Antibody Fv variants against BolA-like protein 2

The starting design was an antibody Fv that sat on a mostly helical face of BolA-like protein 2 from Cyclorrhapha. All structures and binding outcomes described here came from computation, and none from experiment.

Target: MTQPNNRPGFITNSRLVPPAHTFGKKKTPKMSKYTAKYLEDKLKEQLQAQHVQVTDESDGCGGKFSVVIVSEAFKNKTLLQKHRLVNSTLAEELKEIHAFSQKSYTPEEWEKVQQQQQ

Starting design: VH: QVQLVQSGAEVKKPGASVKVSCKASGYTFIIFDMEWVRQAPRQGLEWMGEIFPGSGSTRLNQKFKDRVTMTRDTSTSTVYMELSSLRSEDTAVYYCARAIIVLGFDYWGQGTLVTVSS VL: DIVMTQTPLSLSVTPGQPASISCRSSQSLDEEDLVIKLYWYLHKPGQPPQLLIYEVSNRASGVPDRFSGSGSGTDFTLKISRVEAEDVGVYYCMQYRDGTYTFGGGTKVEIK

Here is the predicted structure of the unmutated complex.
């Protein structure tokens, strides 16, 4: 099984370990209105993306997400420019999201990733 | 299809206020910034400010900061721009425009003529 | 506050001939690790403004390939390789930097 050529900068070699302790009872954050669906819709419409997948990785600490985005808007952009574009798109939301990672592809790059997994 | 439909022309006296509406349809209202731009006779386009309908947050051109108020009603998908303490030089066509991070202002309302005369 | 200066103020063009419009910013629009947010709009008589070019050189959907944009730093250019009757109107550049949008003063294009 092959892995994608360029992975974003988070480590996945071991099981994700949740924080050992959170202070107080867990509850739905009253200021957090950002769902995976909301982020998918915003990214898809704002970046005119052909594919967006948002995974909610929260364990009750208040907003942890990872995203896969496929868009022509990433053509001819460096990795840093892609990340800055996505972060600018979600500037307001990222004030409340404390962990966010992205894999941002042009359609051509995405096609290559999918072919390697078949 | 994306549409922005503005309220009709207005005639005002100096010192009065005007409130222009912009009704949006054909897209997810709460995830796109809405911009206000005006054009005085024989002059160019001038950006007045923007509102994010999802939160109601605004960002205003300093020139208008003390005289302009922007609001929205998410139940009717409508934004409003109110300009107070009108002067003759505020005679202009006022436009709303949808902003998308990559493309700038991609859809515009039809414009609202505001005439300020004694 | 970034000032955008357009030249010329007007052009009178024979149909089929090229046109070139210049836009200069009072400060560089280059930013480290960001694409330059420089746009071109066409404001035709009786219509709202229409996006032609975004990110300096990318044509918006439906915009003919006779329109092209270029530039960097403080100097940007819109070229129309062959002006047609439907191209009549006022052309504006627009920049976005540091939360503020600024338009150029406009360039009127007419047919002779």
């Amino acid at each position: 099984m092959t892995q994608p050529n360029n992975r974003p900068g988070f480590i996945t070699n071991s099981r994700l370990v949740p924080p050992a302790h959170t202070f107080g009872k867990k509850k739905t954050p009253k200021m957090s209105k950002y769902t995976a669906k909301y982020l998918e819709d915003k990214l898809k419409e704002q970046l005119q993306a052909q594919h967006v997948q948002v995974t909610d990785e929260s364990d009750g600490c208040g907003g942890k997400f990872s995203v896969v985005i496929v868009s022509e808007a990433f053509k001819n952009k460096t990795l840093l420019q892609k990340h800055r574009l996505v972060n600018s798109t979600l500037a307001e939301e990222l004030k409340e999201i404390h962990a966010f990672s992205q894999k941002s592809y042009t359609p051509e790059e995405w096609e290559k990733v999918q072919q390697q997994q078949q | 299809q994306v549409q922005l439909v503005q309220s009709g022309a207005e005639v005002k006296k100096p010192g009065a206020s005007v409130k222009v509406s912009c009704k949006a349809s054909g897209y997810t209202f709460i995830i796109f910034d809405m911009e206000w731009v005006r054009q005085a006779p024989r002059q160019g386009l001038e950006w007045m400010g923007e509102i994010f309908p999802g939160s109601g947050s605004t960002r205003l051109n300093q020139k208008f900061k003390d005289r302009v108020t922007m609001t929205r009603d998410t139940s009717t998908s409508t934004v409003y721009m109110e300009l107070s303490s009108l002067r003759s030089e505020d005679t202009a066509v006022y436009y709303c425009a949808r902003a998308i991070i990559v493309l700038g202002f991609d859809y515009w309302g039809q414009g609202t003529l505001v005439t300020v005369s004694s | 506050d970034i000032v955008m200066t357009q030249t010329p103020l007007s052009l009178s063009v024979t149909p089929g001939q090229p046109a070139s419009i210049s836009c200069r910013s009072s400060q560089s629009l280059d930013e480290e690790d960001l694409v330059i947010k420089l746009y071109w709009y066409l404001h035709k008589p009786g219509q709202p403004p229409q996006l032609l070019i975004y990110e300096v050189s990318n044509r918006a959907s439906g915009v003919p390939d006779r329109f092209s944009g270029s530039g960097s730093g403080t100097d940007f250019t819109l070229k129309i390789s062959r002006v047609e009757a439907e191209d009549v109107g006022v052309y504006y550049c627009m920049q976005y930097r540091d939360g503020t949008y600024t338009f150029g003063g406009g360039t009127k294009v007419e047919i002779k």

Residues were numbered sequentially along each chain. In CDR-H1, heavy T28, I31 and F32 met the target helix bearing Y38, K42, E45 and Q46. In CDR-H3, heavy I100, I101 and V102 spanned target Q46, Q48, L85 and S88. Light D33, L34 and V35 in CDR-L1 rested against target L80, R84 and K77 respectively, and light E55 in CDR-L2 formed a salt bridge with target K77. Each mutant was made from the best design so far, the incumbent, and compared with it.

1. Heavy I101V with light V35S lowered predicted affinity. Heavy I101 had lain against target L85 and S88, and light V35 against target K77, but the mutant could not be placed reliably. Both mutations removed nonpolar surface, a plausible cause that could not be assigned to either alone.

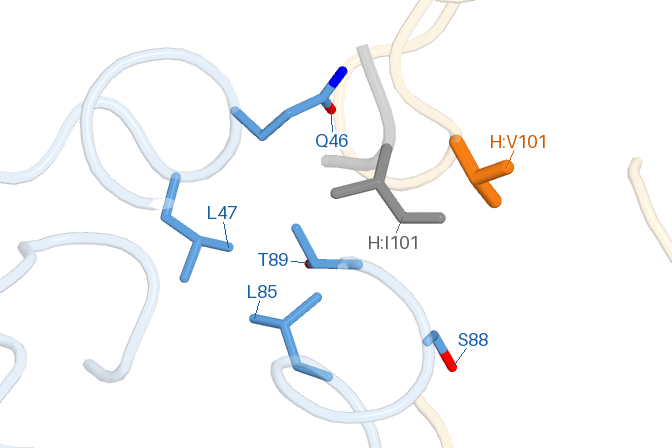
Heavy I101V overlaid on the incumbent's pose, with the old side chain gray, the new one orange and target Q46, L85 and S88 blue. Each close-up shows one of several predicted models, with close polar atoms joined by dashes; the text follows the consensus of the predictions, so the two can differ.

2. Heavy T28H with heavy I100E was far inferior by the score. The threonine had hydrogen-bonded to target E45, and the isoleucine had touched target Q46 and Q48. No dependable binding mode emerged. Losing that hydrogen bond or bringing a negative charge near target E45 may have been responsible.

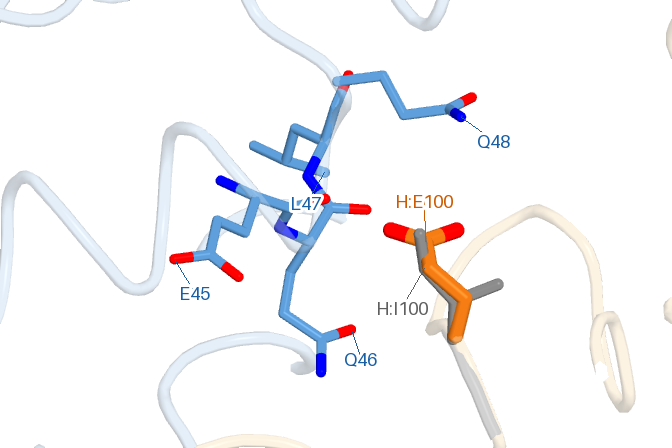
Heavy I100E overlaid on the incumbent's pose, near target E45, Q46 and Q48.

3. Heavy I31F increased predicted affinity, and this mutant became the incumbent. Phenylalanine kept the contacts with target Y38, K42 and E45 and the backbone hydrogen bond to Q46, and also reached target D41. The broad ring probably covered the helix better, outweighing the loss of heavy I100's contact with target Q48 and heavy I101's backbone hydrogen bond to target Q46.

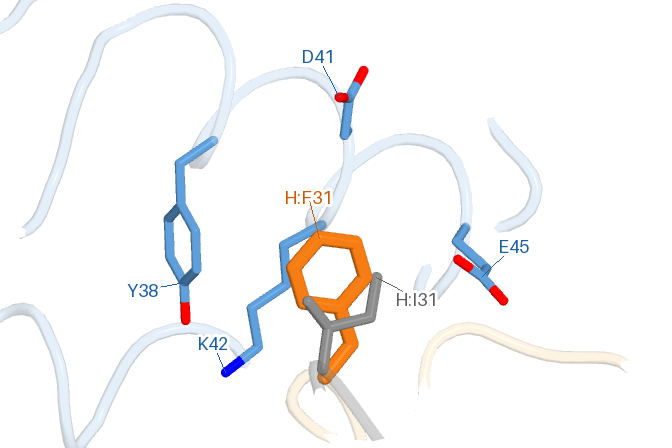
Heavy I31F beside target Y38, D41, K42 and E45.

4. With heavy F31V, predicted affinity decreased sharply. The short, branched valine presumably could not span target Y38, D41, K42 and E45 as the ring had, though the mutant's placement was too uncertain to show its contacts.

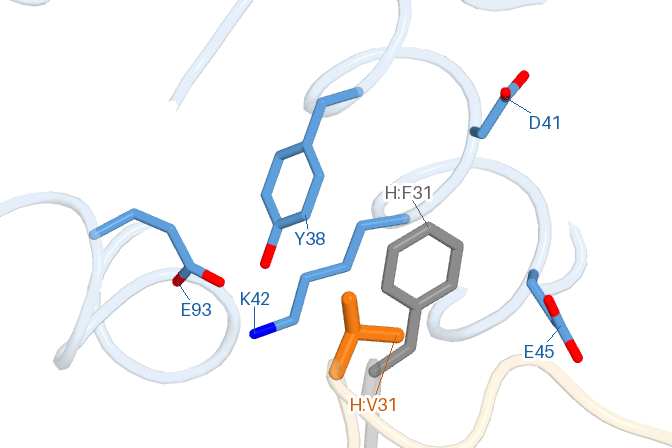
Heavy F31V overlaid on the incumbent's pose, near target Y38, D41, K42 and E45.

5. Heavy F31L was inferior by the score. Leucine still touched target Y38, D41 and K42 but no longer E45, which also lost its backbone hydrogen bond with heavy T28. A new contact between heavy F52 and target K42 apparently did not compensate, suggesting that heavy position 31 needed more than hydrophobicity.

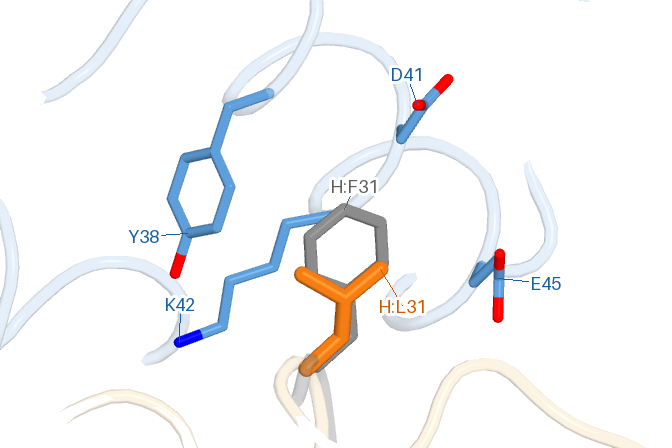
Heavy F31L beside target Y38, D41, K42 and E45.

6. Heavy S57N left predicted affinity about the same and was not kept. This CDR-H2 serine had only grazed target E92, whereas asparagine hydrogen-bonded to it. At the edge of an interface, such a bond may do little more than replace one to water.

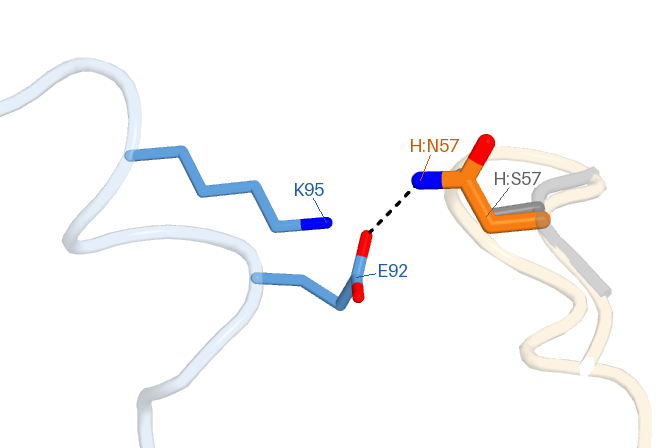
Heavy S57N with target E92 and K95.

7. Heavy I100N was far superior by the score and was carried forward. Isoleucine had simply leaned on target Q46, while asparagine hydrogen-bonded to its backbone. Next door, heavy I101 regained its backbone hydrogen bond to target Q46 and also nestled against it. A small amide probably suited this polar spot and helped CDR-H3 settle.

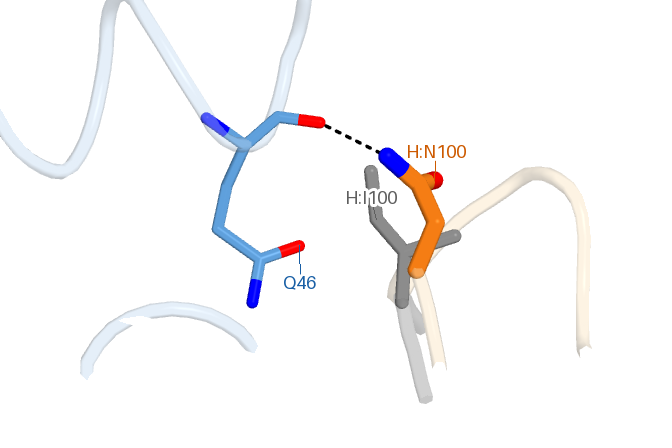
Heavy I100N with target Q46.

8. Heavy G54R with light L34E made no appreciable difference to predicted affinity, so the incumbent stayed. The arginine touched and hydrogen-bonded to target Y34 but sat near the like charge of target K33. The glutamate added a salt bridge to target R84. The pose shifted, and heavy F52 came away from target E92, so gains and losses may have cancelled.

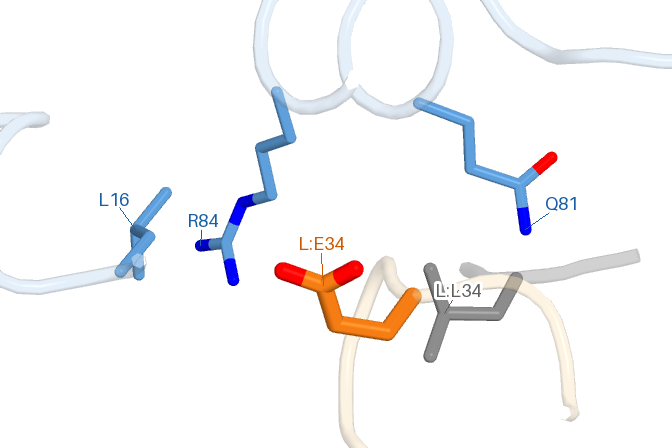
Light L34E with target L16, Q81 and R84.

9. Heavy F31L, now alongside heavy N100, gave a much lower predicted affinity. Leucine again missed target E45 while keeping the backbone hydrogen bond to target Q46. This time the Fv also moved and heavy F52 lost its contact with target E92, which may explain the larger penalty.

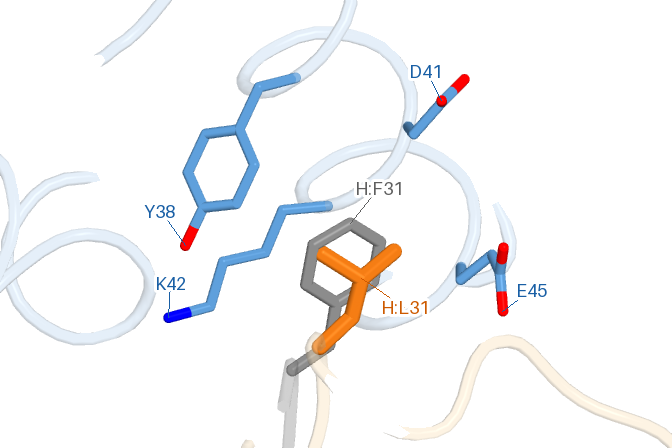
Heavy F31L near target Y38, D41, K42 and E45.

10. Heavy F31L with light D33Y was far inferior by the score. Here leucine retained the ring's partners, including target E45. The tyrosine kept the aspartate's contact with target L80 but not R84, which gained a backbone hydrogen bond with light E32. Heavy F31L alone had already been very costly, so the effect of light D33Y remained unclear.

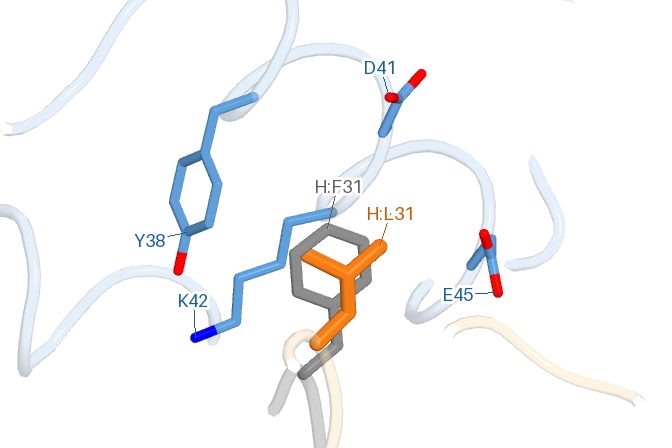
Heavy F31L with target Y38, D41, K42 and E45.

11. Light L34E alone was level with the incumbent by the score and was not adopted. Glutamate lay against target R84 as leucine had, and added a salt bridge. The cost of stripping water from the charges may have offset their attraction.

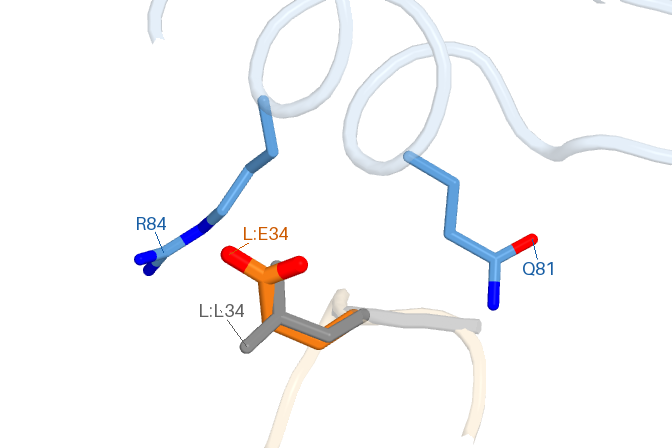
Light L34E with target Q81 and R84.

12. Heavy I101L decreased predicted affinity. Leucine kept target S88 and reached T89, but gave up the packing against target Q46 and L85 and the backbone hydrogen bond to Q46. Light E32 gained a backbone hydrogen bond to target R84, evidently too little to compensate. Since the two side chains are isomers, isoleucine's shape seemed to matter for bridging the helices.

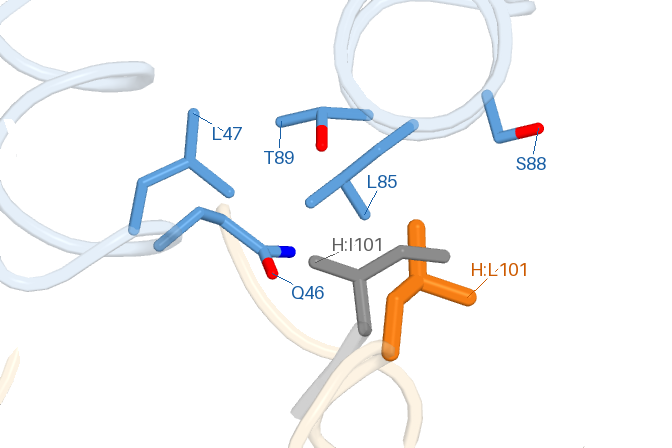
Heavy I101L among target Q46, L85, S88 and T89.

13. For heavy F52N with light L34E, predicted affinity was higher, and both mutations entered the incumbent. The glutamate again formed its salt bridge with target R84. In CDR-H2, phenylalanine had pressed against target E92, which asparagine scarcely reached. Because light L34E alone had been neutral, the gain probably came from heavy F52N or from the pairing. Removing a nonpolar ring from beside a carboxylate might have helped, but the contacts did not settle this.

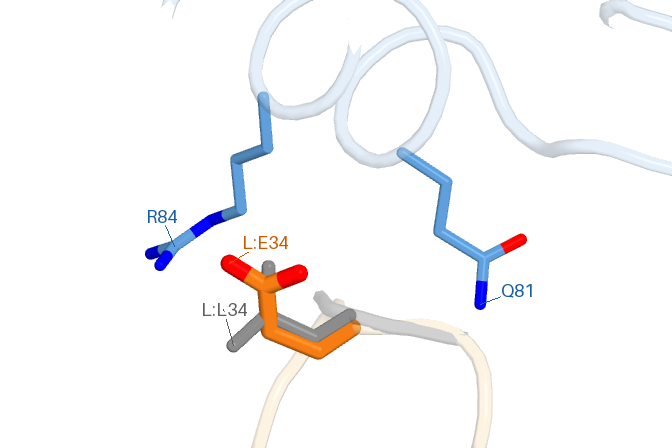
Light L34E beside target Q81 and R84.

14. Heavy N100P with light V35T left predicted affinity essentially unchanged, and neither was retained. Threonine met target K77 as valine had. Proline lost the hydrogen bond to the target Q46 backbone, and heavy I101 traded its packing on Q46 for target T89. Unless the threonine compensated, that hydrogen bond was dispensable, and asparagine's earlier advantage may have owed something to compactness or loop shape.

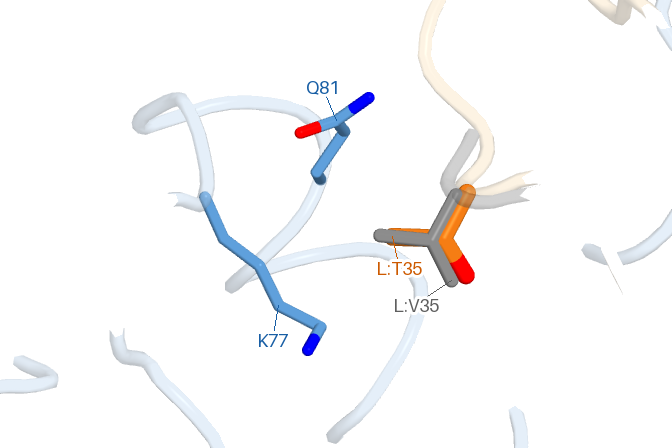
Light V35T near target K77 and Q81, with the incumbent overlaid on the mutant's pose.

15. Heavy F31S was inferior by the score. Serine preserved the contact with target K42 and the backbone hydrogen bond to Q46, but lost target Y38, D41 and E45, again suggesting that the ring's coverage mattered. The penalty was milder than valine's on an earlier incumbent, so size alone did not order the results.

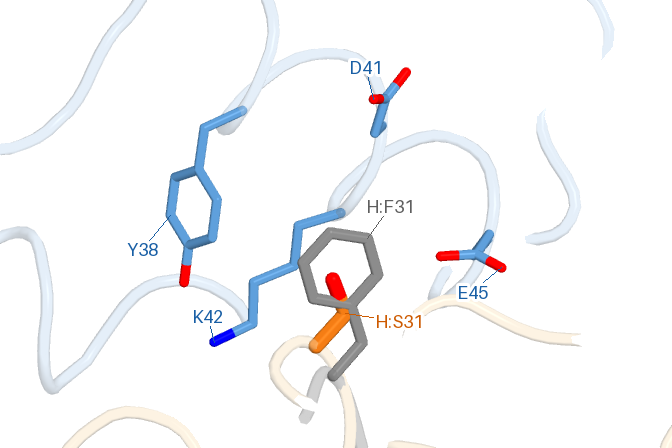
Heavy F31S beside target Y38, D41, K42 and E45.

16. With light E34G, predicted affinity held about steady, and the incumbent remained. Glycine gave up the packing and salt bridge with target R84 and made a backbone hydrogen bond to target Q81. With leucine and glutamate also comparable, this side chain appeared to contribute little.

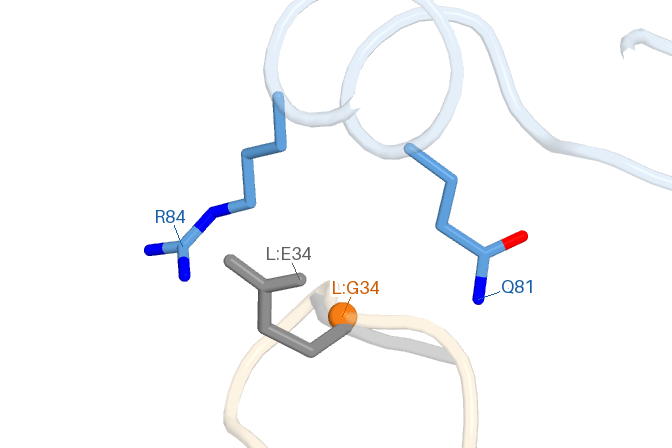
Light E34G with target Q81 and R84.

The best design overall was mutant 13, carrying heavy I31F, F52N and I100N and light L34E. Its predicted affinity was far higher than the starting design's, and its interface was modelled with confidence.

Final design: VH: QVQLVQSGAEVKKPGASVKVSCKASGYTFIFFDMEWVRQAPRQGLEWMGEINPGSGSTRLNQKFKDRVTMTRDTSTSTVYMELSSLRSEDTAVYYCARANIVLGFDYWGQGTLVTVSS VL: DIVMTQTPLSLSVTPGQPASISCRSSQSLDEEDEVIKLYWYLHKPGQPPQLLIYEVSNRASGVPDRFSGSGSGTDFTLKISRVEAEDVGVYYCMQYRDGTYTFGGGTKVEIK

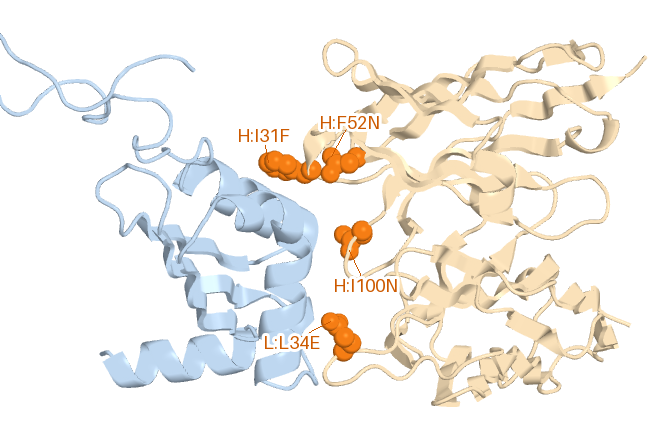
The final complex, with the target pale blue, the binder pale orange and side chains that differ from the start as orange spheres.

The predictions favored a binder that gripped the region around target Q46 with CDR-H1 and CDR-H3. They preferred an aromatic phenylalanine at heavy 31 to cover target Y38, D41, K42 and E45, and isoleucine at heavy 101 to link target Q46 with L85 and S88. Heavy 100 suited a compact residue, with asparagine well ahead of isoleucine and proline tolerated in a double mutant. Asparagine was favored at heavy 52, though it was seen only after being introduced with light L34E. The light chain covered target K77, L80 and R84, and accepted varied residues at its position 34. The changes to avoid were smaller, nonaromatic residues at heavy 31, leucine at heavy 101, and the pairs heavy T28H with I100E and heavy I101V with light V35S. An extra hydrogen bond to target E92 or salt bridge to target R84 did not by itself raise predicted affinity.